Nanobody variants against a Nitrobacteraceae toxin

The target is a toxin from Nitrobacteraceae, possibly a single domain of it: MANRFRKTPQADLDLDSIWEFIASDSVPAAEKQIGRFGEIFEMLMENPLAGRERRELRADLRSFSVGNYIIFYVPLPDGVEIIRIMHGRQDIGSDDMQ

The starting nanobody, numbered sequentially along its chain, is: EVQLVESGGGLVQPGGSLRLSCAASGFTFTIKFVGWFRQAPGQEREFVALIWPEYGDTDYSDSAKGRFTISRDNAKNTVYLQMNSLKPEDTGVYFCAALSLEYVGGRYEARFYWGQGTQVTVSS

Predicted starting complex, target first:
Amino acid sequence: MANRFRKTPQADLDLDSIWEFIASDSVPAAEKQIGRFGEIFEMLMENPLAGRERRELRADLRSFSVGNYIIFYVPLPDGVEIIRIMHGRQDIGSDDMQ
Amino acid sequence: EVQLVESGGGLVQPGGSLRLSCAASGFTFTIKFVGWFRQAPGQEREFVALIWPEYGDTDYSDSAKGRFTISRDNAKNTVYLQMNSLKPEDTGVYFCAALSLEYVGGRYEARFYWGQGTQVTVSS
């Protein structure tokens, strides 16, 4: 049985926005950061419960910090679903986790 | 043969310090990161800290930040976890883990490896 991750449409848009923001100063830095997100997604597929619980935002939600960013995800029977990727200084609320 | 071997666990009083070591051997492909996880009895295995060897960048769990430091000695292919100001809730088995990108069958695949773990007990 293969573990997998899925991304919500908003998580894909989050990744695009983060790439564009960083790439305006440095394309290599943008590629590095996006690569790190991918590596953490691989870890989370193997360890779905590694992140801290964020029940105050949404049931079953967990988060994992990578540098200045926070990956929000939910465990699934066969992997994880990436809900959002947000900067740690953003105003983060339950409405963001839909 | 890929191996991660942890050492340095033990019994320590609250407020004390321990330094864990993780020696890596047998990796023929790039290690993307090395990290520490821990597991108390009846609890889920939880993230503690990680390091990306290429750049030396690190990340920590909230419980570790400010008290624990992950570092690497490239010459010895060893990653360390310096744990200070230890508390009873830090008690558990500490596992070293690594993510490697391996070239298999014409493509790169991520492989995740675990050590056997080392016991840390914080008790008066």

Every structure and binding effect described here is computed, not measured.

Q: Binder A110, in CDR3, touches target E42. What would you expect A110Y to do to binding, if anything?

A: Probably strengthen it. Y110 keeps E42 and also reaches target E39, as binder L99 now does. The ring likely covers more of this helix than a methyl group can. The variant becomes the parent sequence, on which further mutations are made.

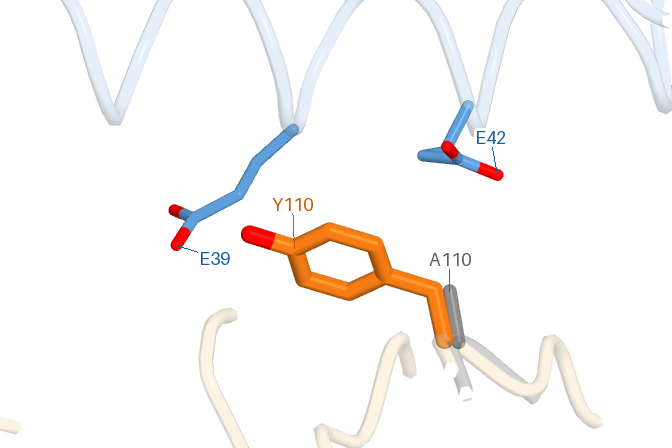
A110Y beside target E39 and E42, with the old side chain gray, the new one orange and target residues blue. Dashes in these pictures mark polar contacts in a single prediction; the description keeps to bonds found in a majority of the models.

Q: Binder F112, in CDR3, rests against target M43 and E46. Does F112L leave binding unchanged?

A: No, predicted binding goes up. L112 keeps both partners. Binder Y110 gains a hydrogen bond to target E39, and binder F47 gains a backbone one to target A50, while binder L99 loses target E42. The smaller side chain may let the surfaces settle together. F112L joins the parent sequence.

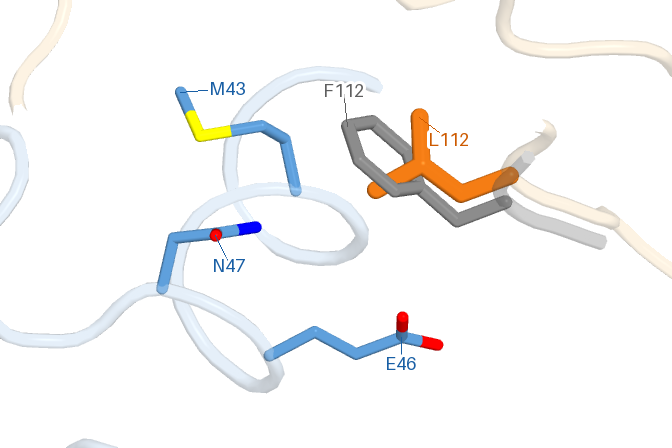
F112L with target M43, E46 and N47.

Q: Binder F33, in CDR1, contacts target E39, I40 and M43. Does F33W damage binding?

A: It doesn't; modelled binding is about the same. W33 keeps M43 and hydrogen-bonds to the E39 backbone but loses I40. Other contacts shift too, and the gains and losses seem to cancel. The parent sequence keeps F33.

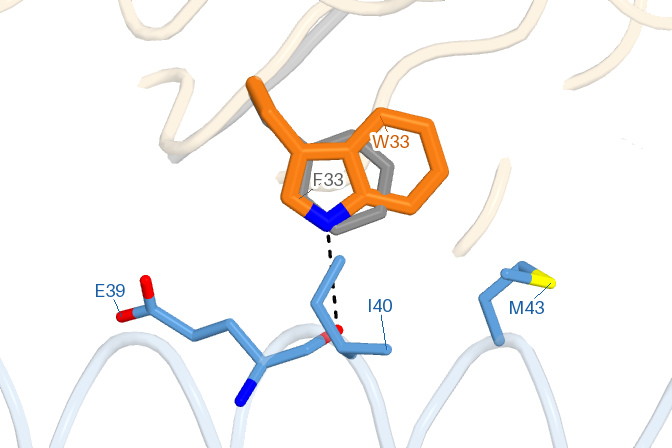
F33W with target E39, I40 and M43.

Q: Binder D59, in CDR2, touches target V66 and hydrogen-bonds to the backbone of target G67. Binder L99, in CDR3, touches target E39. How would you expect D59P+L99D to affect binding?

A: It probably weakens it greatly, and neither mutation is kept. No reliable complex is predicted. Proline cannot make the same hydrogen bond, and D99 would bring negative charge near E39, but either or both could be responsible.

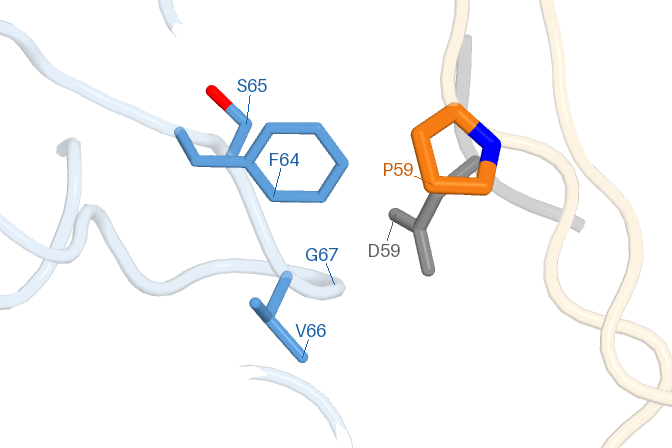
D59P with target F64, S65, V66 and G67.

Q: Binder K32, in CDR1, forms a salt bridge with target E39. Is binding the same after K32N?

A: No, computed binding goes down, so lysine stays. N32 hydrogen-bonds to E39, but the charge pairing is gone, as is binder Y110's hydrogen bond to E39. A neutral amide seems a poorer partner for this carboxylate.

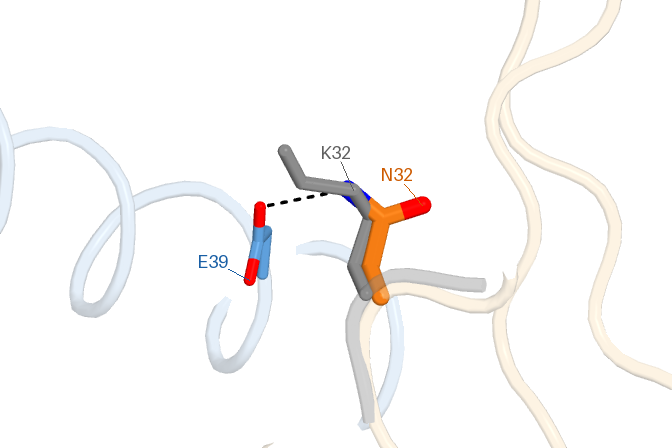
Binder K32N with target E39.

Q: Does K32Y, which replaces the same salt-bridging binder lysine, harm binding?

A: It does; predicted binding suffers, and the variant is set aside. Y32 lies against target E39 without offsetting its charge, which is the likely cost. The hydrogen bonds from binder Y110 and F47 also disappear.

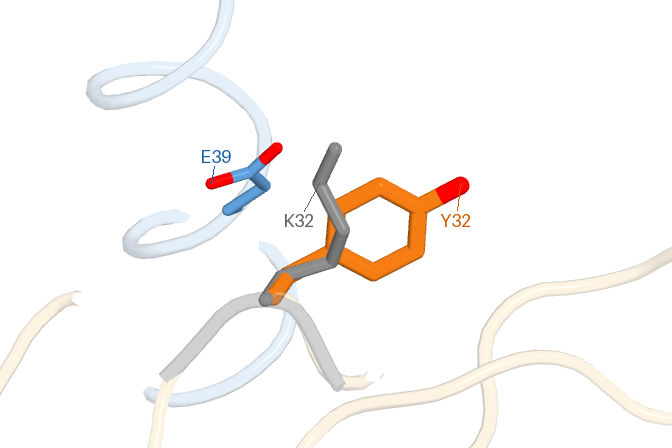
Binder K32Y with target E39.

Q: Binder Y55, in CDR2, leans on the target's own K32. What, if anything, should Y55H do to binding?

A: Probably next to nothing. H55 keeps that contact and adds a hydrogen bond to target R36, which may merely replace one with water. The parent sequence is unchanged.

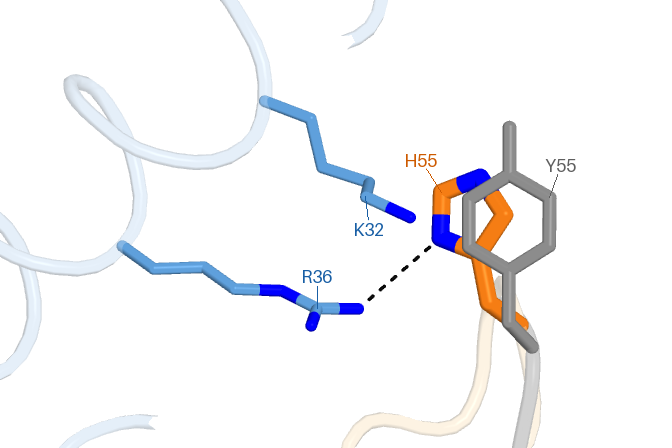
Y55H with target K32 and R36.

Q: Binder W52, in CDR2, lies across target R36, E39 and I40. Does W52A leave binding as it is?

A: No, predicted binding falls steeply, and W52 stays. The nanobody cannot be placed on the target with confidence. Alanine presumably leaves bare the stretch of helix that the indole covers.

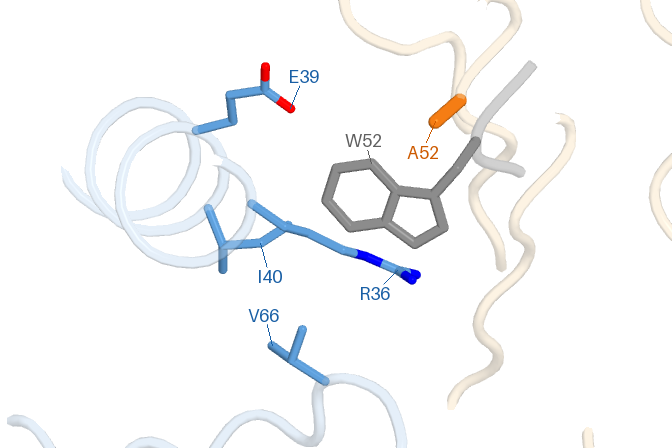
W52A with target R36, E39, I40 and V66.

Q: Binder L99 sits against target E39. Is L99K damaging to binding?

A: It is; modelled binding suffers badly, with no dependable structure, so leucine remains. Although lysine could in principle pair with E39, a nonpolar fit appears to matter more here than opposite charge.

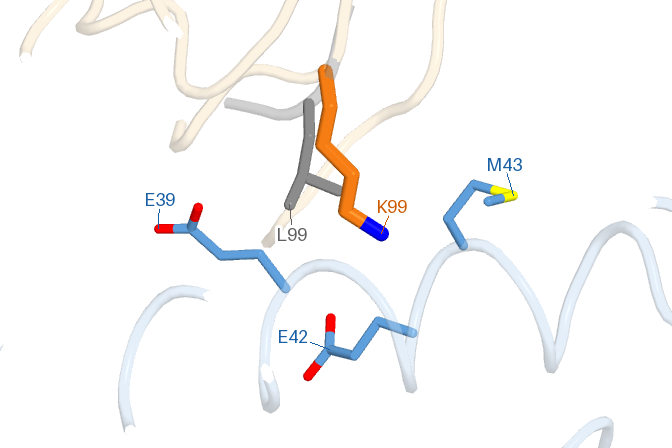
L99K with target E39, E42 and M43.

Q: W52D puts aspartate where the binder's indole meets target R36, E39 and I40. What effect would you expect on binding?

A: Probably a severe weakening, and the mutation is dropped. How this variant would sit is uncertain. Any attraction to R36 apparently cannot replace the broad ring surface.

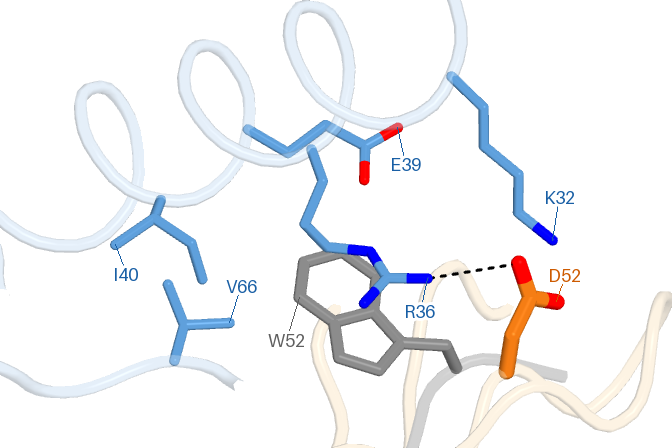
W52D with target K32, R36, E39, I40 and V66.

Q: Is binding unaffected by K32H, at the binder lysine that pairs with target E39?

A: No, computed binding drops sharply, and lysine is retained. H32 hydrogen-bonds to E39 but, probably being neutral, forms no salt bridge. Binder Y110 and F47 lose their hydrogen bonds to the target. These contacts do not explain why histidine fares worse than tyrosine.

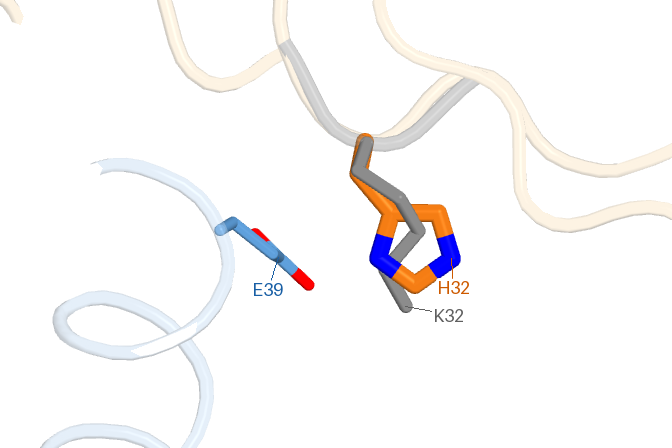
Binder K32H with target E39.

Q: Binder D57, in CDR2, makes a salt bridge with target R36. Does D57I impair binding?

A: It does; predicted binding declines, so D57 stays. Isoleucine still touches R36 but cannot pair with its charge, the likely reason. At target E39, binder W52 trades packing for a hydrogen bond, and binder Y110 loses its own hydrogen bond.

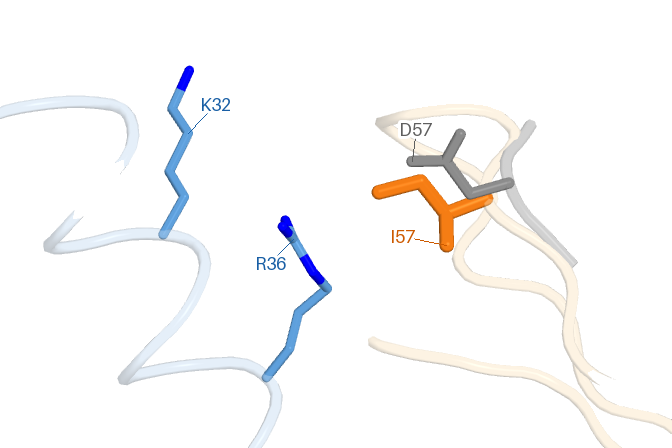
D57I with target K32 and R36.

Q: L99N places an amide at the binder position where leucine touches target E39. What would you predict for binding?

A: Probably a large loss, leaving the parent sequence as it is. No trustworthy arrangement emerges. Asparagine is uncharged and not much smaller than leucine, suggesting that polarity itself is poorly tolerated here.

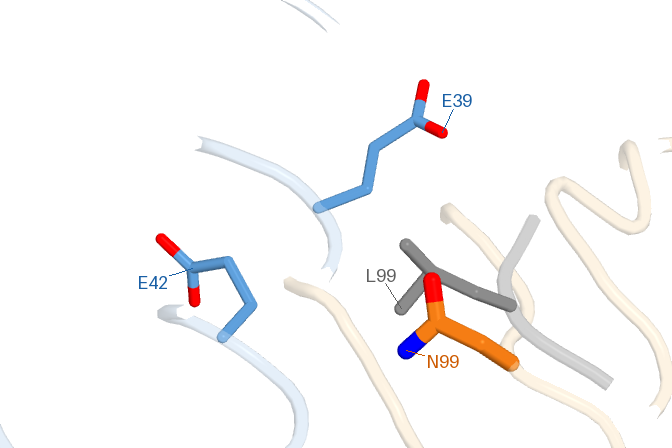
L99N with target E39 and E42.

Q: W52L offers target R36, E39 and I40 a leucine in place of the binder's tryptophan. Does binding hold steady?

A: No, modelled binding goes far down, with no well-defined complex, and the variant is discarded. Hydrophobicity alone seems insufficient without the indole's size and flat shape.

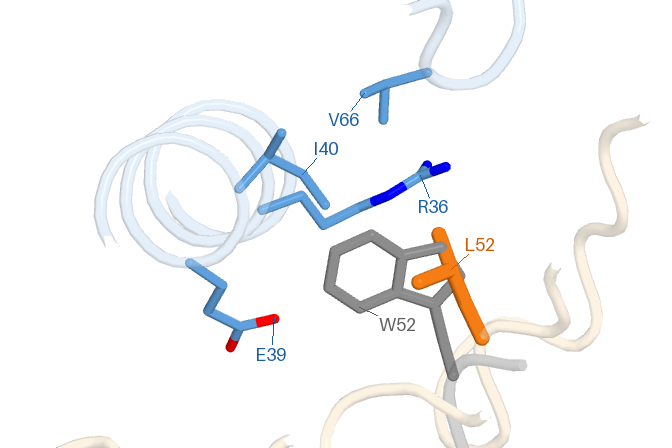
W52L with target R36, E39, I40 and V66.

Q: Does W52E, which replaces that same binder ring over target R36, E39 and I40, hurt binding?

A: It does; predicted binding suffers greatly, and tryptophan is kept. E52 forms salt bridges with target K32 and R36, but the nanobody sits differently. The new charge pairs apparently do not make up for the missing ring.

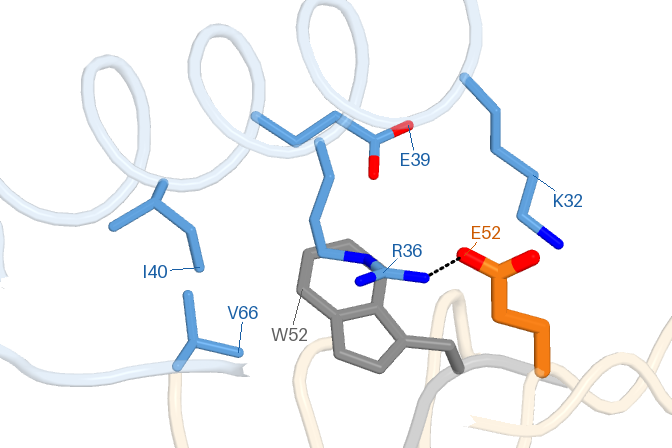
W52E with target K32, R36, E39, I40 and V66.

Q: Binder F29, in CDR1, has no lasting contact with the target, while binder Y55 touches target K32. What would you expect F29G+Y55G to do to binding?

A: Probably strengthen it. Neither glycine consistently meets the target, but binder E54 gains a backbone hydrogen bond with target R36, and binder L99 regains target E42. Glycine may let the loops adjust, though both contacts also appear with F33W without a net gain. Neither mutation can be credited alone, and both enter the parent sequence.

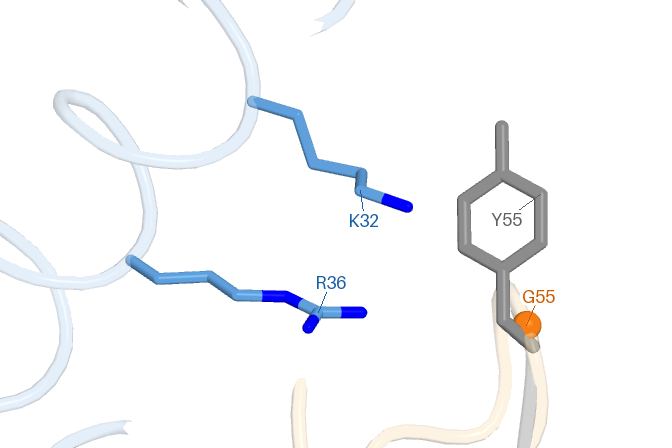
Y55G with target K32 and R36.

The best variant overall is F29G+Y55G+A110Y+F112L, with a confidently modelled interface and far better predicted binding than the start: EVQLVESGGGLVQPGGSLRLSCAASGFTGTIKFVGWFRQAPGQEREFVALIWPEGGDTDYSDSAKGRFTISRDNAKNTVYLQMNSLKPEDTGVYFCAALSLEYVGGRYEYRLYWGQGTQVTVSS

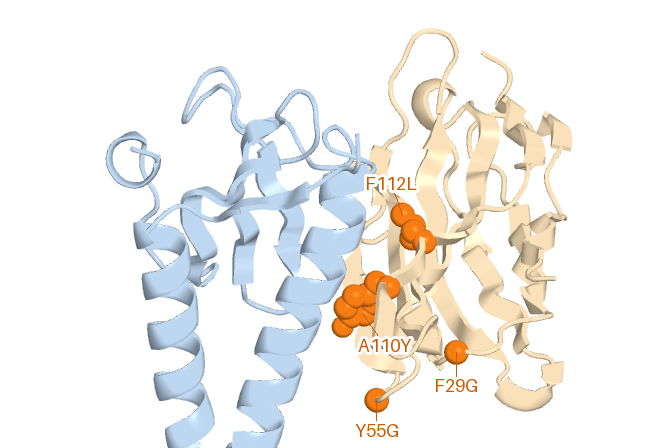
The whole final complex, with the target pale blue, the binder pale orange and side chains that differ from the start as orange spheres.

The predictions favor a binder that covers the target's helical surface from R36 to E46 with nonpolar side chains while pairing its charges. On the binder, that means a broad indole at 52, leucine at 99, tyrosine over alanine at 110 and leucine over phenylalanine at 112. Either phenylalanine or tryptophan serves at 33. Binder K32 supplies a positive partner for target E39, and binder D57 a negative one for target R36. Binder positions 29 and 55 can do without their rings, at least when changed together.

The binder's framework also takes part, with F37 against target M43, F47 and L50 against target F64, and D62 paired with target R52, though no variant tests these. The predictions argue against shrinking binder W52, putting polar or charged groups at 99, or removing the charge at 32 or 57, even when the replacement offers a new hydrogen bond or salt bridge.